The target is a YkgJ family cysteine cluster protein from Dissulfurirhabdus thermomarina, possibly a single domain of it: MTPAAPSIAEKIARAHALMARHGPALLADGEVRDLLARYREEVARTRDLMRRLGVVALCARCAERTPGGTCCGEGIEDWYDEYLLLLNLLLETPIPEESALPGHCRFLGPAGCRLTARHDFCVNYLCHRVPESLAPAAHARLQAQNGAELFLAWRLERLVRERLGWRPG

The starting design is an 86-residue minibinder: MKELVLKLVKLFASGSQDWDEIEKLAKQLVEYIPDEKEAFLAMLNIKMLVDRAAEKYGSYKTVSSNPEIIKKLAEKAEKIVEEFMK

Co-folded model of the target and the binder:
């Protein structure tokens, strides 16, 4: 009935087209540049906190025990739209076009996700093993930091869409 | 508030990544949690609740197709919103 949903390859192509057509203007926009910089800082804080709390190590051990069963499973890449992918291009992060780890999300690499601006599920989801391994205060800190990163990602995407003439609704 | 929360739970349980619809519902949530950032955080907590249910029951489809699971999630989601209203 309706045309098939665009493939991830089509969405990647759309993101590159948006970058080529609008990227220079977006990067010259002071408000966009400022929000990109703030977003980069929050991404770094999230990554540092995940590492310091042992969550990176916990998830790595989980992946070793459950090949193909990690949270970064095959098909998660289909949840990305061209605007989230465009954010990565604006952040100077290349978009992987080929899988590096068969049976997993296209964007997963040997050292973790190859994207900077990740889908909210990828940032926000903490499987049951994480709260079981963290003190309640540490868990709350991690949730708050994940939220801080994602709030800026949402504000940044809204701003970019606005500059592109997109209207909600 | 119950109707809005139920819509959010159902949307997240469908596995939808439609941020336009999510944004519409999030704006309505501001009527209860006036701080936009706090409303966004409440929404993320509801999404995590649903995501964990999908893991527990094996799929988003199982969660979205079971009215009793949806009802329980909606009740928990209401409490999340109430916590942020304080």
């Amino acid at each position: 009935m309706t045309p098939a949903a665009p493939s991830i390859a089509e969405k990647i192509a759309r993101a590159h087209a948006l970058m080529a057509r609008h990227g220079p203007a977006l990067l010259a926009d002071g408000e966009v540049r400022d929000l990109l910089a703030r977003y980069r800082e929050e991404v770094a804080r999230t990554r540092d906190l995940m590492r310091r709390l042992g969550v990176v190590a916990l998830c790595a051990r989980c992946a070793e025990r459950t090949p193909g069963g990690t949270c970064c499973g095959e098909g998660i890449e289909d949840w990305y739209d061209e605007y989230l992918l465009l954010l990565n291009l604006l952040l100077e992060t290349p978009i992987p076009e080929e899988s590096a780890l068969p049976g997993h999300c296209r964007f997963l690499g040997p050292a973790g996700c190859r994207l900077t601006a990740r889908h909210d599920f990828c940032v926000n989801y903490l499987c049951h093993r994480v709260p079981e391994s963290l003190a309640p205060a540490a868990h709350a800190r991690l949730q708050a930091q994940n939220g801080a990163e994602l709030f800026l990602a949402w504000r940044l995407e809204r701003l970019v869409r606005e500059r592109l003439g997109w209207r909600p609704g | 508030m119950k109707e809005l929360v139920l819509k959010l739970v159902k949307l997240f349980a469908s596995g939808s990544q439609d941020w336009d619809e999510i944004e519409k519902l999030a704006k309505q949530l501001v009527e209860y949690i006036p701080d936009e950032k706090e409303a966004f955080l409440a929404m993320l907590n509801i999404k995590m609740l649903v995501d964990r249910a999908a893991e527990k029951y094996g799929s988003y489809k199982t969660v979205s197709s079971n009215p009793e699971i949806i009802k329980k999630l909606a009740e928990k989601a209401e409490k999340i919103v109430e916590e942020f209203m304080k």

The site is largely helical. The target presents a hydrophobic patch of Leu150, Phe151 and Trp154, bordered by Glu157, Arg158 and Arg161, and a mixed polar and aromatic stretch from His119 to Leu126. The binder lays helix 3 across both regions, brings helix 2 alongside Trp154, and reaches the target's Trp79 from a loop and from helix 4. All structures here are computed, and whether binding rises or falls is a prediction that no measurement has confirmed. Each trial mutates the parent, the best binder up to that point.

The first trial is Met48Gln, in helix 3, where the methionine rests against the target's Asn124, Tyr125 and Leu126. The variant is a keeper, predicted to bind better, and becomes the parent. Gln48 hydrogen bonds to the backbone of Asn124 and to Gln143. An amide of similar length probably satisfies polar groups that methionine could only cover.

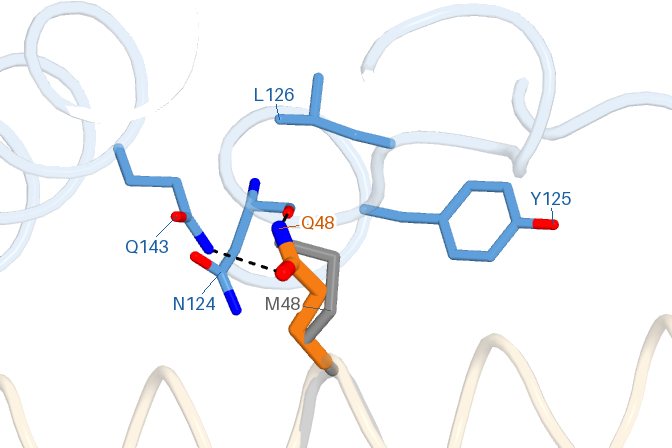
Met48Gln beside target Asn124, Tyr125, Leu126 and Gln143, with the old side chain gray, the new one orange and the target's residues blue. Each close-up shows one of several predicted models, with close polar atoms joined by dashes; the text counts only contacts that most of the models share.

Trp19Lys replaces a helix 2 tryptophan that leans on the target's Trp154. The predicted effect on binding is strongly favorable, and the mutation is carried forward. Lys19 forms salt bridges with the target's Asp81 and Glu157, so the likely gain is a positive charge between two carboxylates. Nearby, the binder's Ile22 now meets Trp154, and its Asp20 leaves Pro168 while bonding to Arg161 and Trp166.

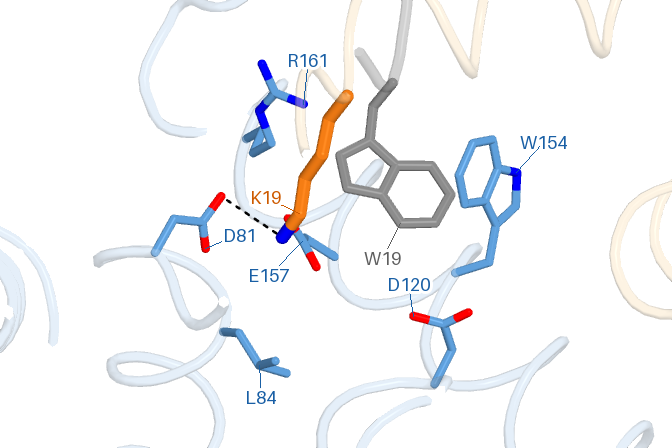
Trp19Lys among target Asp81, Trp154, Glu157 and Arg161.

Tyr60Phe removes the hydroxyl from a helix 4 ring that lies against the target's Trp79. This binder is predicted to bind more weakly than the parent. Phe60 keeps no lasting contact with the target. The hydroxyl may supply the reach or orientation needed to meet Trp79, although it makes no evident hydrogen bond to the target.

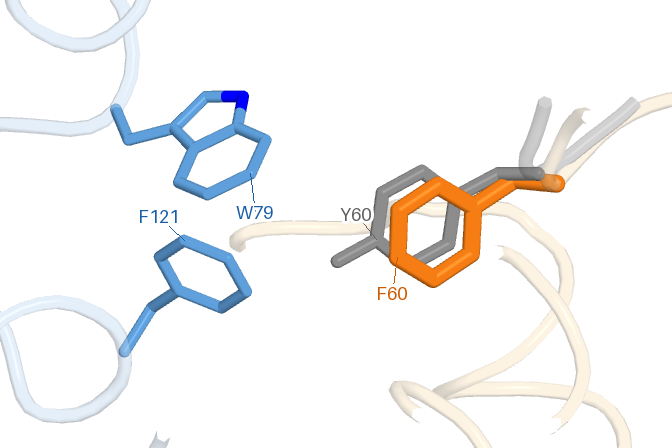
Tyr60Phe with target Trp79 and Phe121.

Leu44Phe enlarges a helix 3 residue that touches the target's Asn124 and Leu150. The variant is expected to be less able to bind. Phe44 still meets Leu150 and has a backbone hydrogen bond to Asn124, but no longer nestles against that residue, and the binder's Phe40 loses Leu150. The ring seems to crowd a space that leucine shares comfortably with its neighbor.

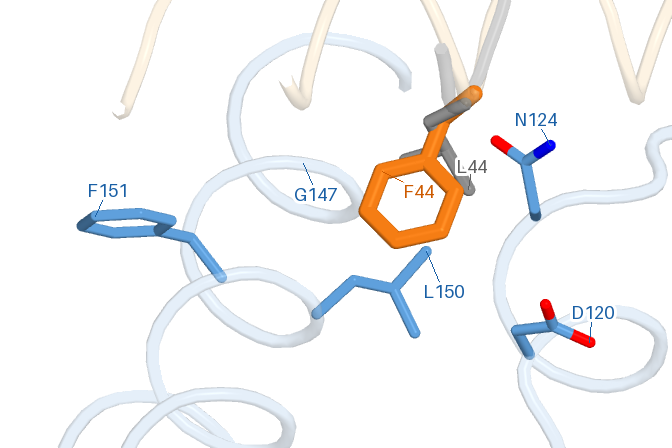
Leu44Phe with target Asp120, Asn124, Leu150 and Phe151.

Gln17Lys alters the loop residue that rests on the target's Trp79 and hydrogen bonds to His119. This one is dropped, with much worse predicted binding. Lys17 holds neither partner, and the binder's Asp20 loses its salt bridge to Arg161. Lysine lacks the flat amide that can both donate and accept hydrogen bonds, which may be what this spot requires.

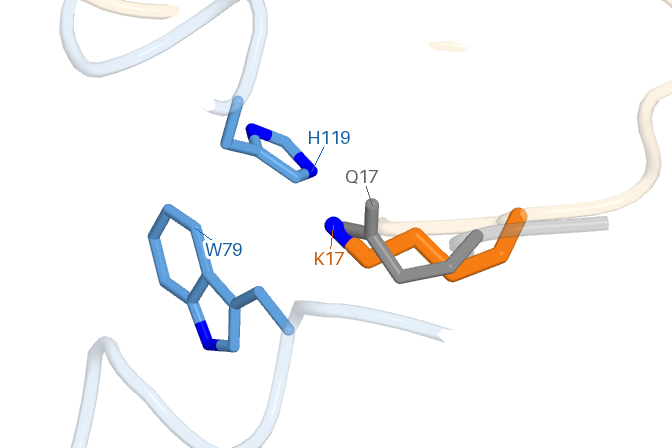
Gln17Lys with target Trp79 and His119.

Asn45Gln adds one methylene to a helix 3 residue that only grazes the target's Gln143. The computed effect is severely detrimental. Gln45 finds no stable partner and the binder shifts, separating its Asp20 from Trp166 and its Glu36 from Phe151. The slight original contact does not explain so large a change.

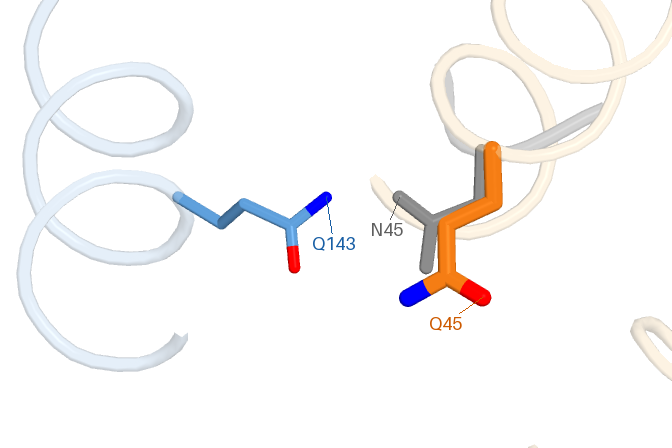
Asn45Gln with target Gln143.

Lys37Glu/Asp51Met changes two helix 3 residues, which touch the target's Phe151 and Phe121 respectively. This binder is predicted to bind far more weakly than the parent. Glu37 stays on Phe151, and Met51 covers both Phe121 and Tyr125. In helix 2, Asp20 and Ile22 lose their hold on the target's Trp166 and Trp154, though Trp154 picks up other partners. This trial alone cannot apportion the loss between the mutations.

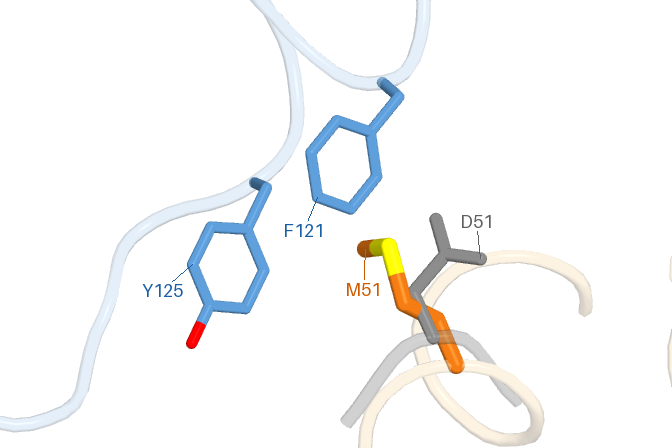
Asp51Met with target Phe121 and Tyr125.

Phe40Leu shrinks the helix 3 residue that spans the target's Leu150, Phe151 and Trp154. The mutation is expected to leave the binder much less able to bind. Leu40 reaches only Trp154, and the binder docks in a different pose. The broad aromatic ring probably fixes the helix on this patch in a way the smaller leucine cannot.

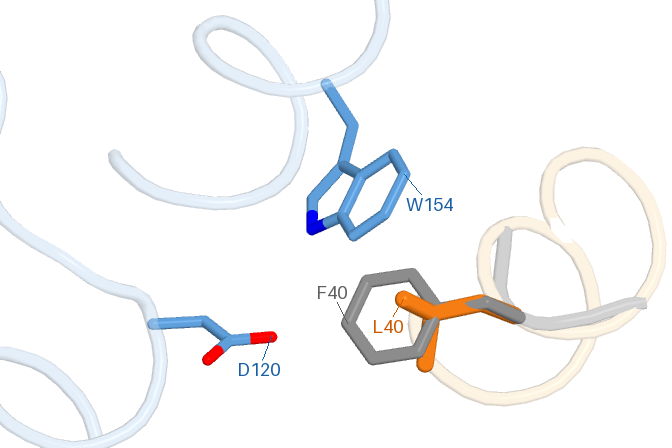
Phe40Leu with target Asp120 and Trp154, the old binder superimposed on the new pose.

Gln48Ser/Asp51Leu replaces the glutamine bonded to the target's Asn124 and Gln143, along with the aspartate against Phe121. The variant is predicted to bind far worse and is set aside. Ser48 hydrogen bonds to Asn124 but not Gln143, while Leu51 remains on Phe121. The binder shifts, and its Arg52 loses a hydrogen bond to the Leu126 backbone. Serine may be too short to link both partners, but the leucine could share the blame.

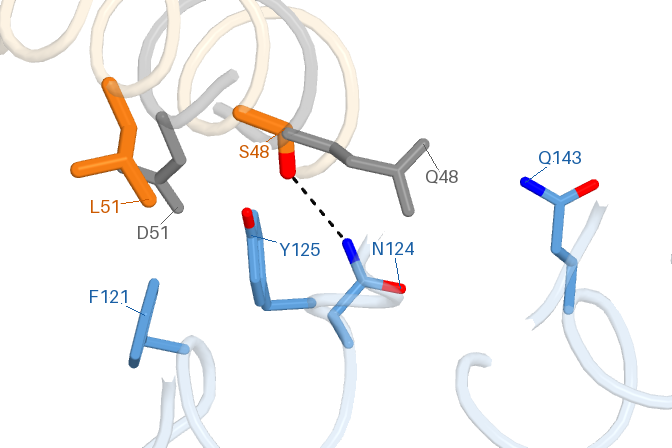
Gln48Ser/Asp51Leu with target Phe121, Asn124, Tyr125 and Gln143.

Leu8Met/Lys37Glu pairs a helix 1 position away from the interface with the lysine on the target's Phe151. The predicted effect is about neutral, and the parent stands. Met8 stays out of contact, and Glu37 still lies against Phe151. Unless the mutations offset each other, position 37 tolerates either charge, perhaps because the aliphatic stem makes the contact.

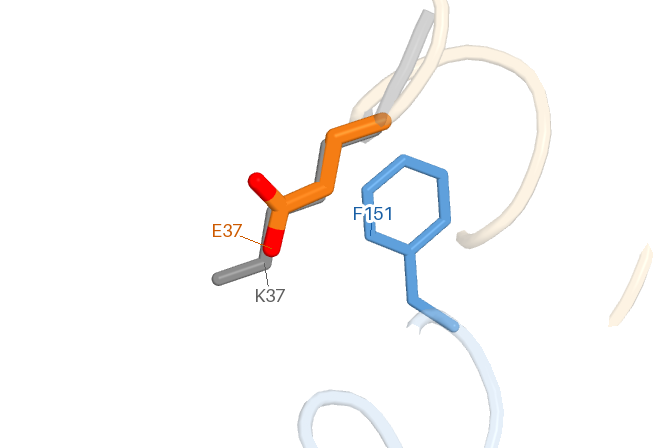
Lys37Glu with target Phe151.

Leu41Lys/Gln48Leu alters the helix 3 leucine over the target's Gly147 and the glutamine bonded to Asn124 and Gln143. Predicted binding is far weaker than the parent's. The complex cannot be modelled reliably, so no new contacts can be assigned. Plausibly, a charge is unwelcome against the glycine and leucine cannot replace the amide's hydrogen bonds, but the two effects are not separable.

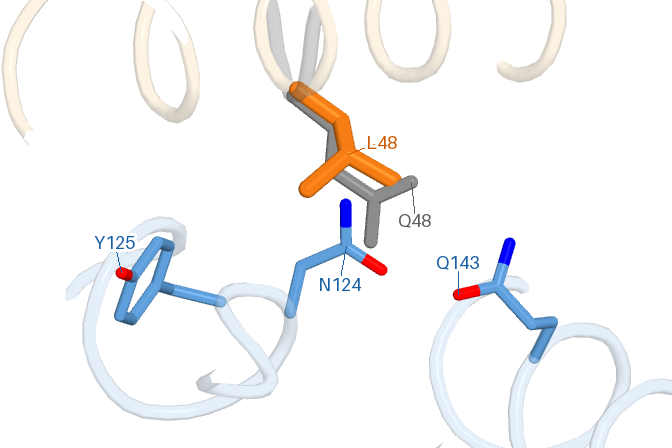
Gln48Leu with target Asn124, Tyr125 and Gln143, the variant superimposed on the parent's pose.

Glu36Gln/Phe40Leu changes two helix 3 residues that share the target's Phe151, with Phe40 also covering Leu150 and Trp154. The variant is expected to be far less able to bind. The binder sits differently, with Gln36 out of contact and Leu40 only brushing Asp120 and Trp154. Phe40Leu had a similar effect alone, so little can be inferred about position 36.

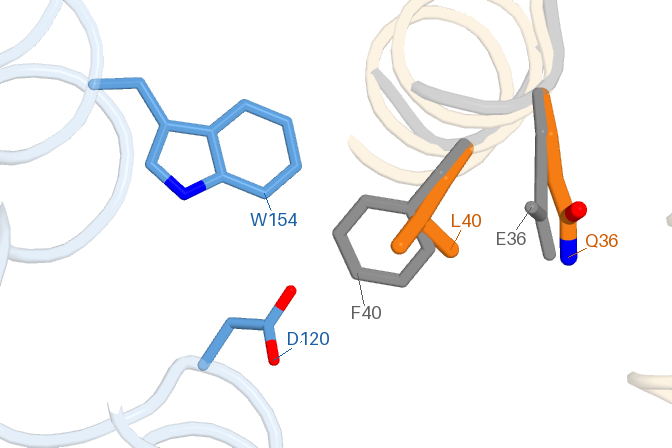
Glu36Gln/Phe40Leu with target Asp120 and Trp154, the old binder superimposed on the new pose.

Ala26Met/Asn45Arg lengthens a helix 2 alanine that has no lasting target contact in the parent, and the asparagine at the edge of the target's Gln143. The variant is predicted to bind better and is kept as the new parent. Met26 settles against Trp154, while Arg45 only skims Gln143. The binder's Glu36 gains a salt bridge to Arg158, and its Lys27 is no longer close to that like charge. Methionine on an indole ring is a plausible source of the gain, but neither mutation is tested alone. Length itself evidently does not explain the earlier Gln45 result.

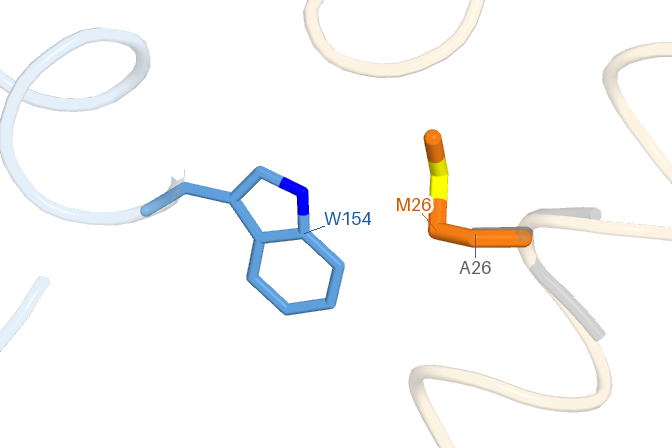
Ala26Met with target Trp154.

Lys37Glu/Lys47Asp reverses two helix 3 charges, the lysine on the target's Phe151 and the one salt-bridged to Asp120. The computed effect on binding is detrimental. Glu37 keeps Phe151, but Asp47 has only glancing contact with Asp120 and Asn124. Since Lys37Glu appeared in a neutral variant, the likelier cause is trading a salt bridge for an acid facing another acid.

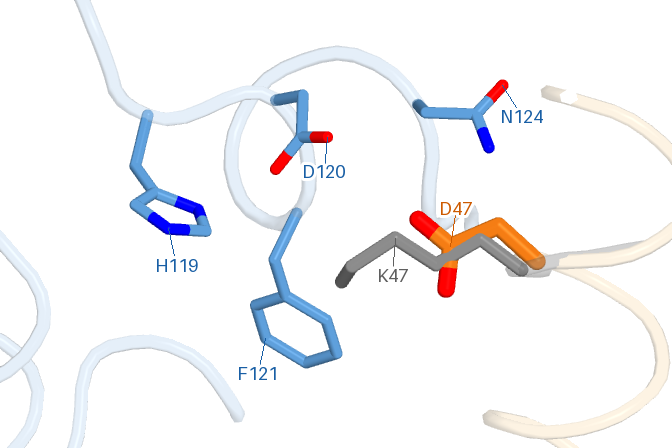
Lys47Asp with target His119, Asp120, Phe121 and Asn124.

Leu41Lys/Gln48Ser again changes the leucine over the target's Gly147 and the glutamine linking Asn124 and Gln143. This binder is predicted to bind much more weakly than the parent. Lys41 loses touch with the target, Ser48 hardly reaches Asn124, and the binder's Arg52 comes off Tyr125. Both substitutions give up contacts, so both may contribute.

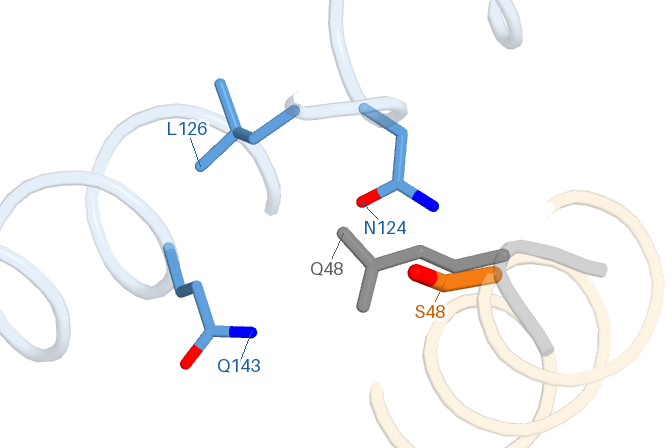
Gln48Ser with target Asn124, Leu126 and Gln143.

Asp51Met, now alone, replaces an aspartate that touches the target's Phe121 and Tyr125 and lies near the like-charged Asp120. The mutation is expected to leave the binder less able to bind. Met51 keeps both rings, adds Asn124 and removes the charge conflict, so the contacts do not account for the loss. The result does suggest that Met51 contributed to the decline of Lys37Glu/Asp51Met.

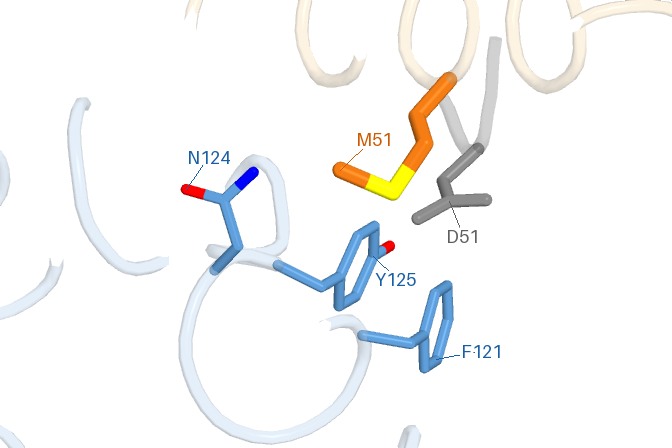
Asp51Met with target Phe121, Asn124 and Tyr125.

Lys19Asn replaces the helix 2 lysine paired with the target's Asp81 and Glu157. The variant is dropped, as it is predicted to bind worse. Asn19 hydrogen bonds to both carboxylates, but a neutral amide probably offers them less than a full charge. Together with Trp19Lys, this points to charge as the useful feature here.

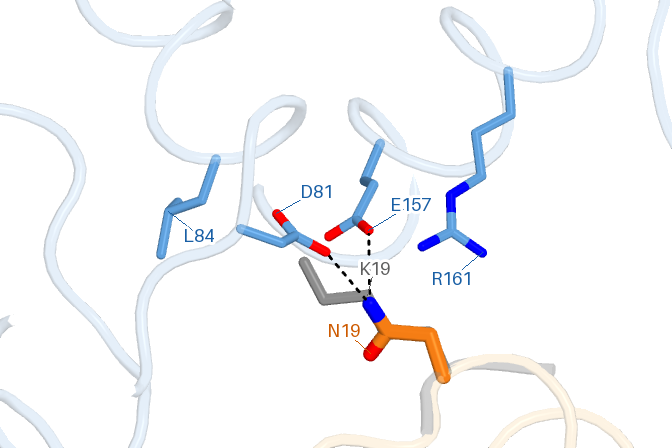
Lys19Asn with target Asp81, Leu84, Glu157 and Arg161.

The best design overall is Trp19Lys/Ala26Met/Asn45Arg/Met48Gln, which has a confidently modelled interface and is predicted to bind far better than the start: MKELVLKLVKLFASGSQDKDEIEKLMKQLVEYIPDEKEAFLAMLRIKQLVDRAAEKYGSYKTVSSNPEIIKKLAEKAEKIVEEFMK

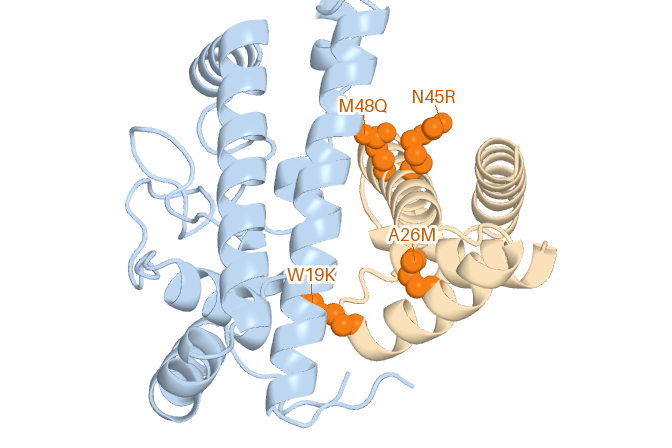
The final complex, with the target pale blue, the binder pale orange and the side chains that differ from the start as orange spheres.

Against this target, the predictions favor a hydrophobic center with well-matched polar groups around it. The center takes an aromatic Phe40 across the target's Leu150, Phe151 and Trp154, with leucine rather than a larger ring at binder position 44. Leu41 over Gly147 and Met26 on Trp154 also appear suitable, though the evidence comes from paired mutations. The target's acids favor positive partners, Lys19 for Asp81 and Glu157 and probably Lys47 for Asp120. Glutamine suits position 48, bridging Asn124 and Gln143, and position 17, where it joins Tyr60 on Trp79 and bonds to His119. The binder's Asp20, Glu23 and Glu36 pair with the target's Arg161 and Arg158, and its Arg52 and Glu55 hold the Tyr125 loop, but none of these is tested alone.

Position 37 seems to accept either charge. The predictions argue against shrinking Phe40, removing the charge at 19, placing an acid at 47, shortening Gln48 or making position 51 hydrophobic. They also disfavor lysine at 17, and possibly at 41, and even the conservative Tyr60Phe and Asn45Gln are predicted to weaken binding.